# Side-chain swaps in a minibinder against Staphylococcus aureus MsrA 1

Target, peptide methionine sulfoxide reductase MsrA 1: MNINTAYFAGGCFWCMTKPFDTFDGIEKVTSGYMGGHIENPTYEQVKSGTSGHLETVEIQYDVALFSYNKLLEIFFSVIDPLDTGGQYQDRGPQYQTAIFYTNDHQKELAETYIEQLKNTINADKAIATKILPASQFYKAEDYHQDFYKKNPERYAEEQKIRQEYKNKQ

Starting binder, 68 residues: MLGMTREEREAAEAIVHQAGERLYREAKENGISEDDERFKKAEKFLFEILFYLLDLEKLENALERRAQ

Here is the predicted structure of the unmutated complex.
Amino acid sequence: MNINTAYFAGGCFWCMTKPFDTFDGIEKVTSGYMGGHIENPTYEQVKSGTSGHLETVEIQYDVALFSYNKLLEIFFSVIDPLDTGGQYQDRGPQYQTAIFYTNDHQKELAETYIEQLKNTINADKAIATKILPASQFYKAEDYHQDFYKKNPERYAEEQKIRQEYKNKQ
Amino acid sequence: MLGMTREEREAAEAIVHQAGERLYREAKENGISEDDERFKKAEKFLFEILFYLLDLEKLENALERRAQ
Repeated sequence: MNINTAYFAGGCFWCMTKPFDTFDGIEKVTSGYMGGHIENPTYEQVKSGTSGHLETVEIQYDVALFSYNKLLEIFFSVIDPLDTGGQYQDRGPQYQTAIFYTNDHQKELAETYIEQLKNTINADKAIATKILPASQFYKAEDYHQDFYKKNPERYAEEQKIRQEYKNKQ
Repeated sequence: MLGMTREEREAAEAIVHQAGERLYREAKENGISEDDERFKKAEKFLFEILFYLLDLEKLENALERRAQ
């Protein structure tokens, strides 16, 4: 088994694990924090919007079964890449989007994907999703993990709210 | 306004998050499985409170938009 790690900030990490967690070759998806200046941050510190951290998912995947390009495809299928202030109903800097690359290969693939995405989006708006080097990943508190498995009805309600937000934009 | 100010709601939310972290930490320290019936009840209760506070936040935001 050849496991690589990828990091994506796509808004609320409660919503970001299910899109990945159901595929063969995805070994683990962990909710946490990355990109800020506070060490060992609490959820409250990150929610304040002043820590510099983004809500981020860590994805461990088997490269023999799953590609980084497929991860990018899934990531962009669920985020709004033009949103500078958060994601859907979740407003604040901790919900901004980013790709945290762990090596030059991931960086190059992410850059290529965003360039292709620009070709499909009208040129009057810039892609808000950042491409940043990965830094220390801080695992979020245990009760934040596997949210959609623990709270499937609430997850479904949040997805409806997300769709309503999309319809009003 | 809705029975508590935004600051009071934020403080309550922080307490719920701290209680969740403590629940998991103490269960681990005492060898209590996450499949334990009482652990599951406590966890579910904390999530119900958290969801109430999050829904209250959504209502606060809607009322503020109407006032603008």

The target site combined an aromatic patch (Trp14, Tyr43, Tyr143, Phe147) with acidic residues (Glu44, Asp90, Glu141, Asp142, Glu158) and basic ones (Lys47, Lys150, Arg154). The binder met it with two helices, the first presenting His17 and Tyr24 and the second Phe47, Leu50, Phe51 and Leu54. All structures and binding effects were computed, and none was tested experimentally.

Each design was built on the running best, initially the starting binder, and compared with it. All swaps were in the binder.

## His17Lys, Tyr24Arg, Phe47Tyr and Asp55Gln

For the variant with His17Lys, Tyr24Arg, Phe47Tyr and Asp55Gln, predicted binding deteriorated sharply. Originally, His17 lay against target Tyr43, Tyr24 and Phe47 both met target Tyr143, and Asp55 formed a salt bridge with target Arg154. The new design could not be placed reliably, and no single swap could be blamed.

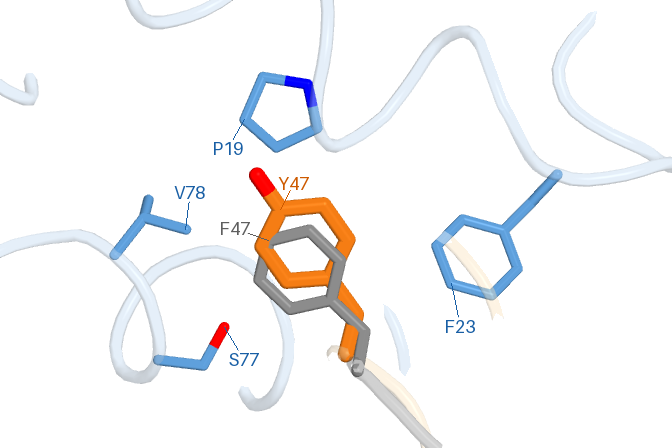
Phe47Tyr, with the old binder laid onto the new pose, showing the old side chain in gray, the new in orange, and target Pro19, Phe23, Ser77 and Val78 in blue. These views use one predicted model apiece and draw its polar contacts as dashes; the text counts only contacts that most of the models share.

## Ala14Tyr, Glu21Asn, Tyr24Ile and Glu57Tyr

Once Ala14Tyr, Glu21Asn, Tyr24Ile and Glu57Tyr were made, the modeled interaction was undermined. The swaps removed the Tyr24 hydroxyl, which could hydrogen bond to target Lys150, and the Glu57 charge that had paired with target Lys47. Either loss may have mattered, but the new pose was too uncertain to interpret.

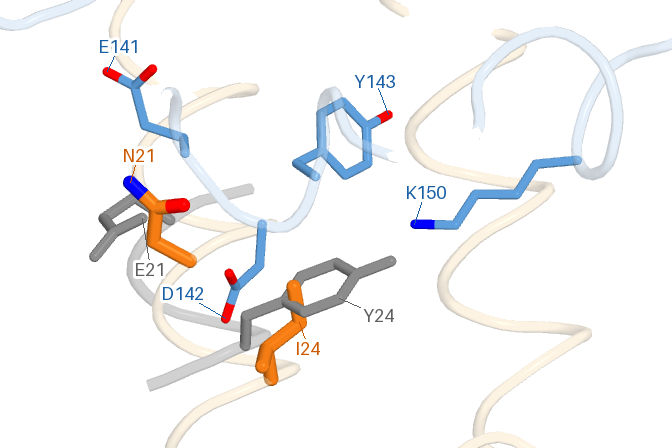
Tyr24Ile and Glu21Asn with target Glu141, Asp142, Tyr143 and Lys150.

## Gly20Ala, Tyr24Val, Leu54Glu and Asp55Gln

Following Gly20Ala, Tyr24Val, Leu54Glu and Asp55Gln, the complex showed severely impaired binding in the prediction, with no dependable pose. Tyr24 had rested on target Asp142 and Tyr143, and Leu54 on target Trp14. The shorter valine and the loss of Asp55's salt bridge were plausible causes, though neither was isolated.

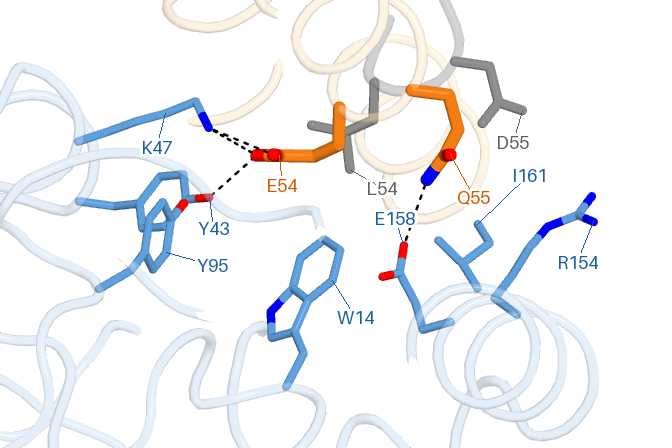
Leu54Glu and Asp55Gln with target Trp14, Arg154 and Glu158.

## Glu10Asn, Glu13Asp, Phe47Gln and Phe51Gln

Together, Glu10Asn, Glu13Asp, Phe47Gln and Phe51Gln seemed to hurt predicted binding greatly. Between them, the two phenylalanines had covered target Trp14, Tyr143, Phe147 and Asn151. No trustworthy arrangement emerged, but polar glutamines were probably poor substitutes for rings on this largely aromatic surface.

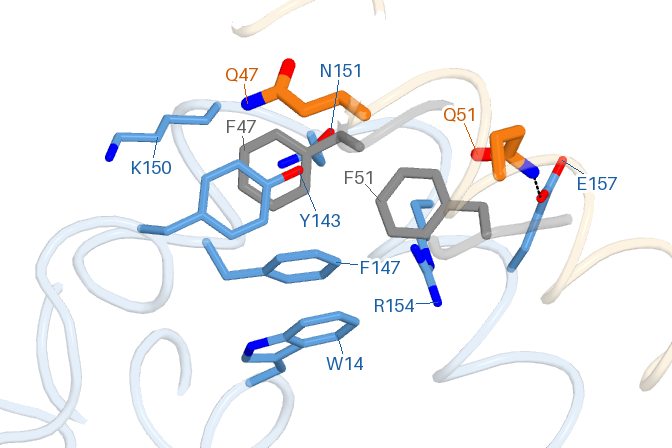
Phe47Gln and Phe51Gln with target Trp14, Tyr143, Phe147 and Asn151.

## Leu54Gln and Lys58Arg

Leu54Gln with Lys58Arg was strongly favorable for computed binding, and this design became the running best. Whereas Leu54 had leaned on target Trp14, Gln54 hydrogen bonded to target Arg154. Arg58 kept the lysine's salt bridge to target Glu158, added one to Asp90 and contacted Gln89, while remaining near the like-charged Arg154.

Arginine's broad guanidinium group may suit a position between two carboxylates, although the swaps were not separated. The gain came despite binder Glu13 losing its bridge to target Lys47 and binder Leu50 losing contact with target Trp14.

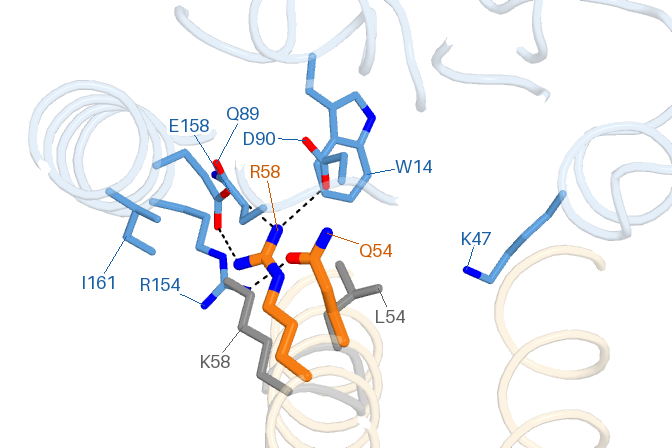
Lys58Arg and Leu54Gln with target Trp14, Gln89, Asp90, Arg154 and Glu158.

## Glu21Lys and Gln54Glu

For the Glu21Lys and Gln54Glu variant, predicted binding persisted essentially unchanged, and neither swap was kept. Lys21 retained contact with target Glu141 and gained a salt bridge to Glu44. Glu54 turned the hydrogen bond with target Arg154 into a salt bridge but sat near target Asp90 and Glu158, so repulsion may have offset the new attractions.

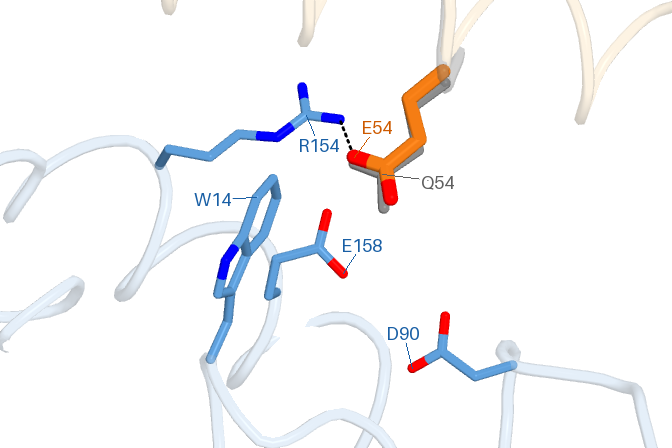
Gln54Glu with target Trp14, Asp90, Arg154 and Glu158.

## Ala14Asn and His17Ile

Once Ala14Asn and His17Ile were introduced, the computed interaction was weakened. Asn14 made fuller contact with target Glu44 than alanine had. Ile17 touched target Tyr43 and Glu44 but lacked the contact and hydrogen bond that His17 made with target Tyr143 in the running best, a possible reason for the decline.

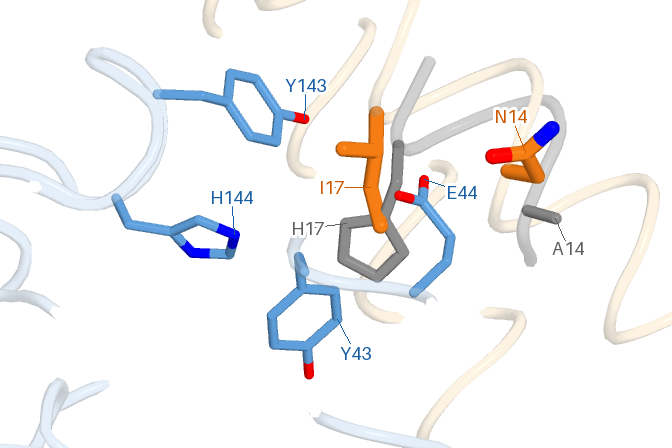
His17Ile and Ala14Asn with target Tyr43, Glu44, Tyr143 and His144.

## Ala14Asn

Following Ala14Asn alone, the complex showed about the same predicted binding, and the running best stood. Asn14 hydrogen bonded to target Glu44, which alanine had only grazed, while binder Phe47 lost contact with target Tyr143. This result pointed to His17Ile as the likely liability in the preceding design.

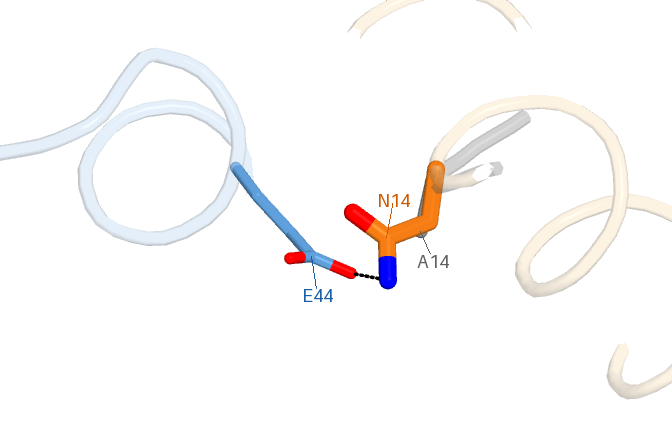
Ala14Asn with target Glu44.

## Tyr24Lys and Arg58Ser

Tyr24Lys with Arg58Ser appeared to hurt modeled binding badly and left the binder's position uncertain. Lysine replaced a ring that had lain on target Tyr143, at a position next to the positive target Lys150. Serine could not reproduce Arg58's salt bridges to target Asp90 and Glu158. Either change could have been responsible.

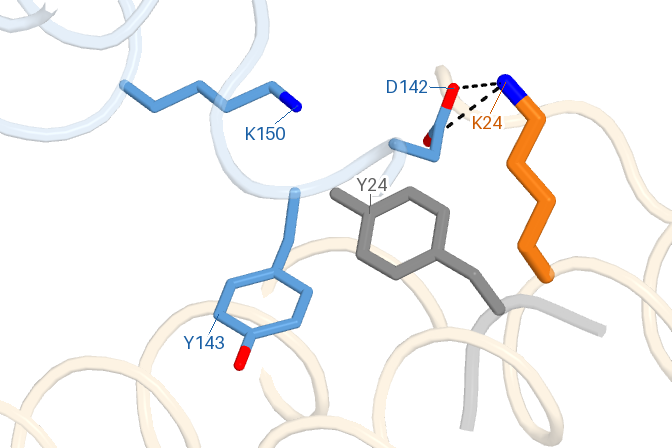
Tyr24Lys with target Asp142, Tyr143 and Lys150.

## His17Glu and Phe51Tyr

His17Glu with Phe51Tyr was highly unfavorable for predicted binding. Tyr51 kept the phenylalanine's contacts and added a hydrogen bond to target Asn151. Glu17 still met target Tyr43 and Tyr143 and gained a hydrogen bond to His144, but brought negative charge close to target Glu44 and Glu141. Repulsion may have outweighed the added bonds, though a cost from the Tyr51 hydroxyl could not be excluded.

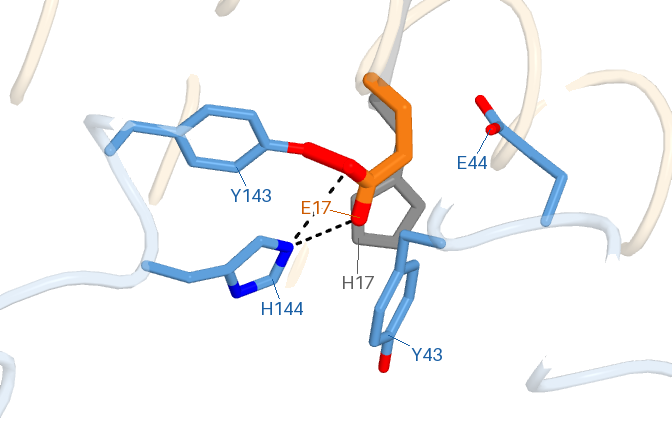
His17Glu with target Tyr43, Glu44, Tyr143 and His144.

## His17Arg, Gln18Ala, Lys28Tyr and Phe51Gln

For the variant with His17Arg, Gln18Ala, Lys28Tyr and Phe51Gln, expected binding fell steeply. The swaps removed Lys28's salt bridge with target Asp142 and the Phe51 ring that had sat against target Trp14 and Phe147. Both losses were plausible contributors, but the model gave no reliable view of the new contacts.

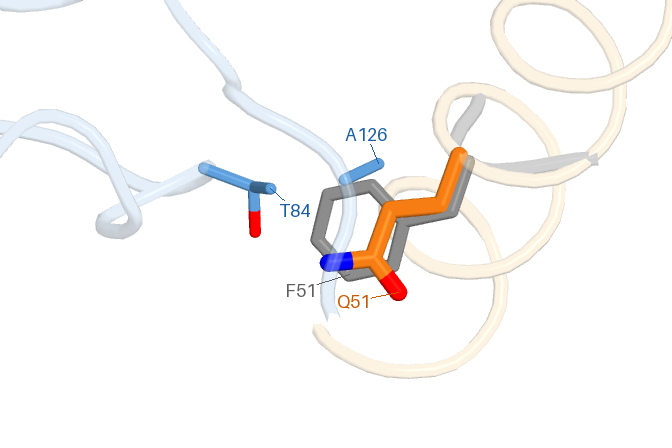
Phe51Gln, with the old binder laid onto the new pose, and target Thr84 and Ala126.

## Gly20Leu

Once Gly20Leu was made, the predicted interaction was strengthened, and the swap joined the running best. Glycine had scarcely reached target Tyr143, whereas leucine settled against it. Binder Glu21 also gained contact with that tyrosine, Tyr24 pressed against target Lys150, and Glu13 recovered its bridge to target Lys47. Leucine probably filled a gap beside the ring and may also have steadied the helix.

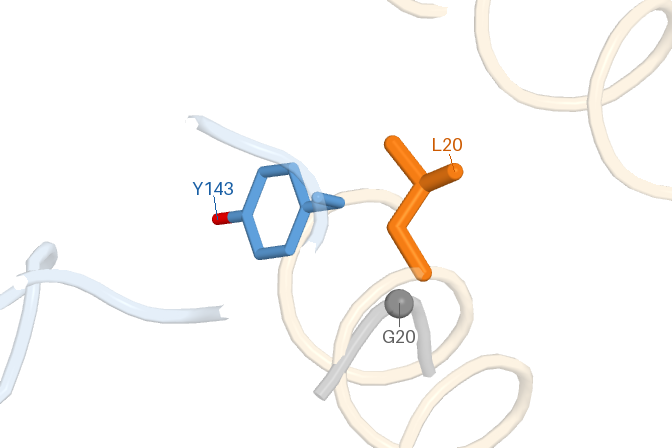
Gly20Leu with target Tyr143.

## His17Arg

Following His17Arg, the complex showed virtually unchanged computed binding, and histidine was retained. Arginine preserved the contacts with target Tyr43 and Tyr143 and hydrogen bonded to both. Losses elsewhere may have canceled any benefit, as binder Leu50 and Gln54 left target Trp14 and the Glu13 salt bridge broke.

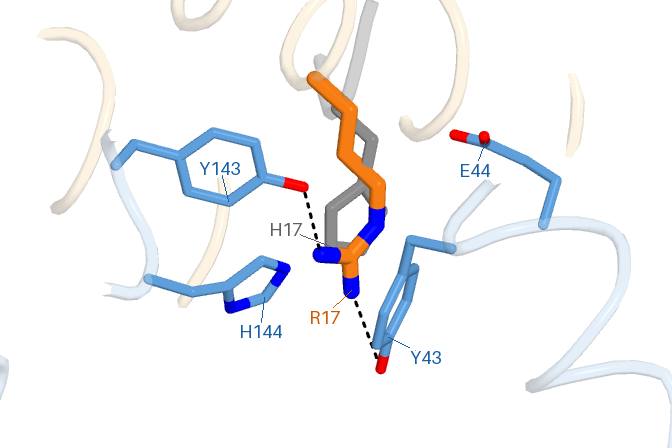
His17Arg with target Tyr43, Glu44, Tyr143 and His144.

## Gln18Arg

Gln18Arg seemed not to matter for predicted binding, and the running best stood. A salt bridge replaced the glutamine's hydrogen bond to target Glu44, while binder Gln54 lost contact with target Trp14. Exchanging one polar interaction for another with the same partner apparently gained little.

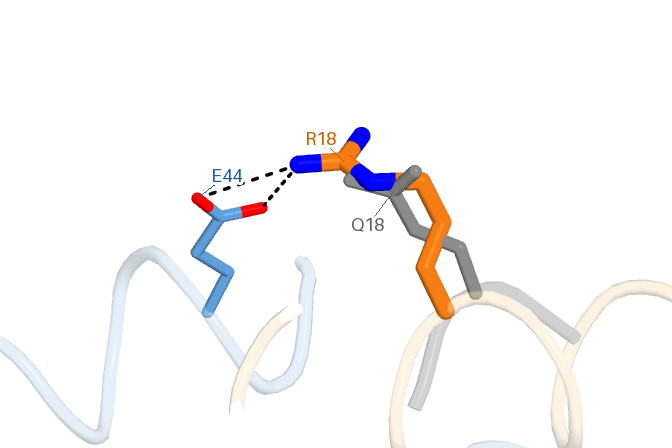
Gln18Arg with target Glu44.

## Glu13Gln, Gln18Arg, Glu21Asp and Lys41Arg

The combination of Glu13Gln, Gln18Arg, Glu21Asp and Lys41Arg was slightly favorable for modeled binding, and all four swaps were kept. Arg18 again paired with target Glu44, and Asp21 maintained the glutamate's contacts with target Glu141 and Tyr143. Gln13 gave up the bridge to target Lys47, and position 41 had no lasting target contact before or after. These contacts did not explain the small gain.

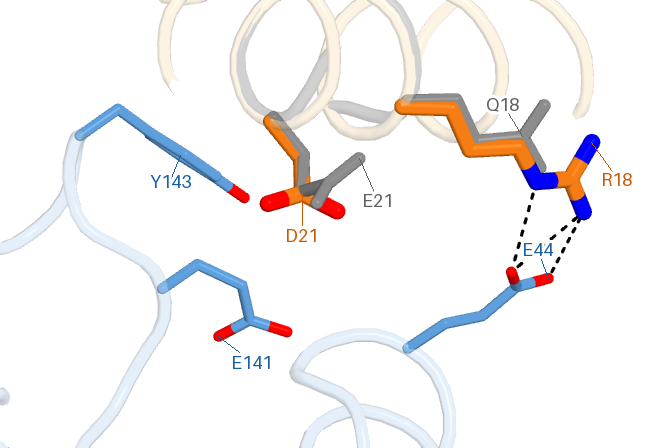
Glu21Asp and Gln18Arg with target Glu44, Glu141 and Tyr143.

## The final design

This last design was the best overall and was predicted to bind far better than the start, with a confidently modeled interface. It carried Glu13Gln, Gln18Arg, Gly20Leu, Glu21Asp, Lys41Arg, Leu54Gln and Lys58Arg.

Final binder: MLGMTREEREAAQAIVHRALDRLYREAKENGISEDDERFKRAEKFLFEILFYLQDLERLENALERRAQ

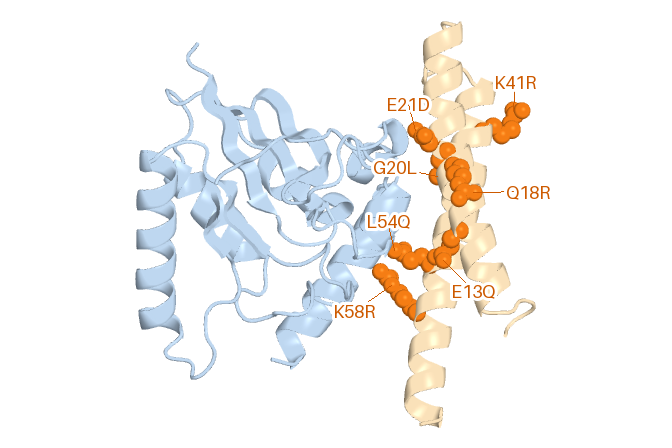
The final complex, with the target in pale blue, the binder in pale orange and side chains that differ from the start as orange spheres.

## What the target wants from a binder

The predictions favored covering the target's aromatic patch with large aromatic or aliphatic side chains: binder Leu20, Tyr24, Phe47, Leu50 and Phe51. Leucine at 20 was the only improvement traced to a single swap. Every design that altered position 24, 47 or 51 fared worse, although each also contained other swaps.

Around this core, the predictions favored polar groups matched to their surroundings. Binder Gln54 and Arg58, facing target Arg154, Asp90 and Glu158, together gave the largest gain. Position 17 accepted histidine or arginine, both of which met the two target tyrosines and hydrogen bonded to Tyr143. Binder Lys28, Asp55 and Glu57 supplied salt bridges to target Asp142, Arg154 and Lys47, respectively, though their individual value was not established.

The predictions argued against removing the binder's interface rings, shortening Arg58 to serine, or placing isoleucine or an acid at 17, all inferred from combined swaps. An added hydrogen bond or salt bridge to target Glu44 was not enough by itself to improve predicted binding.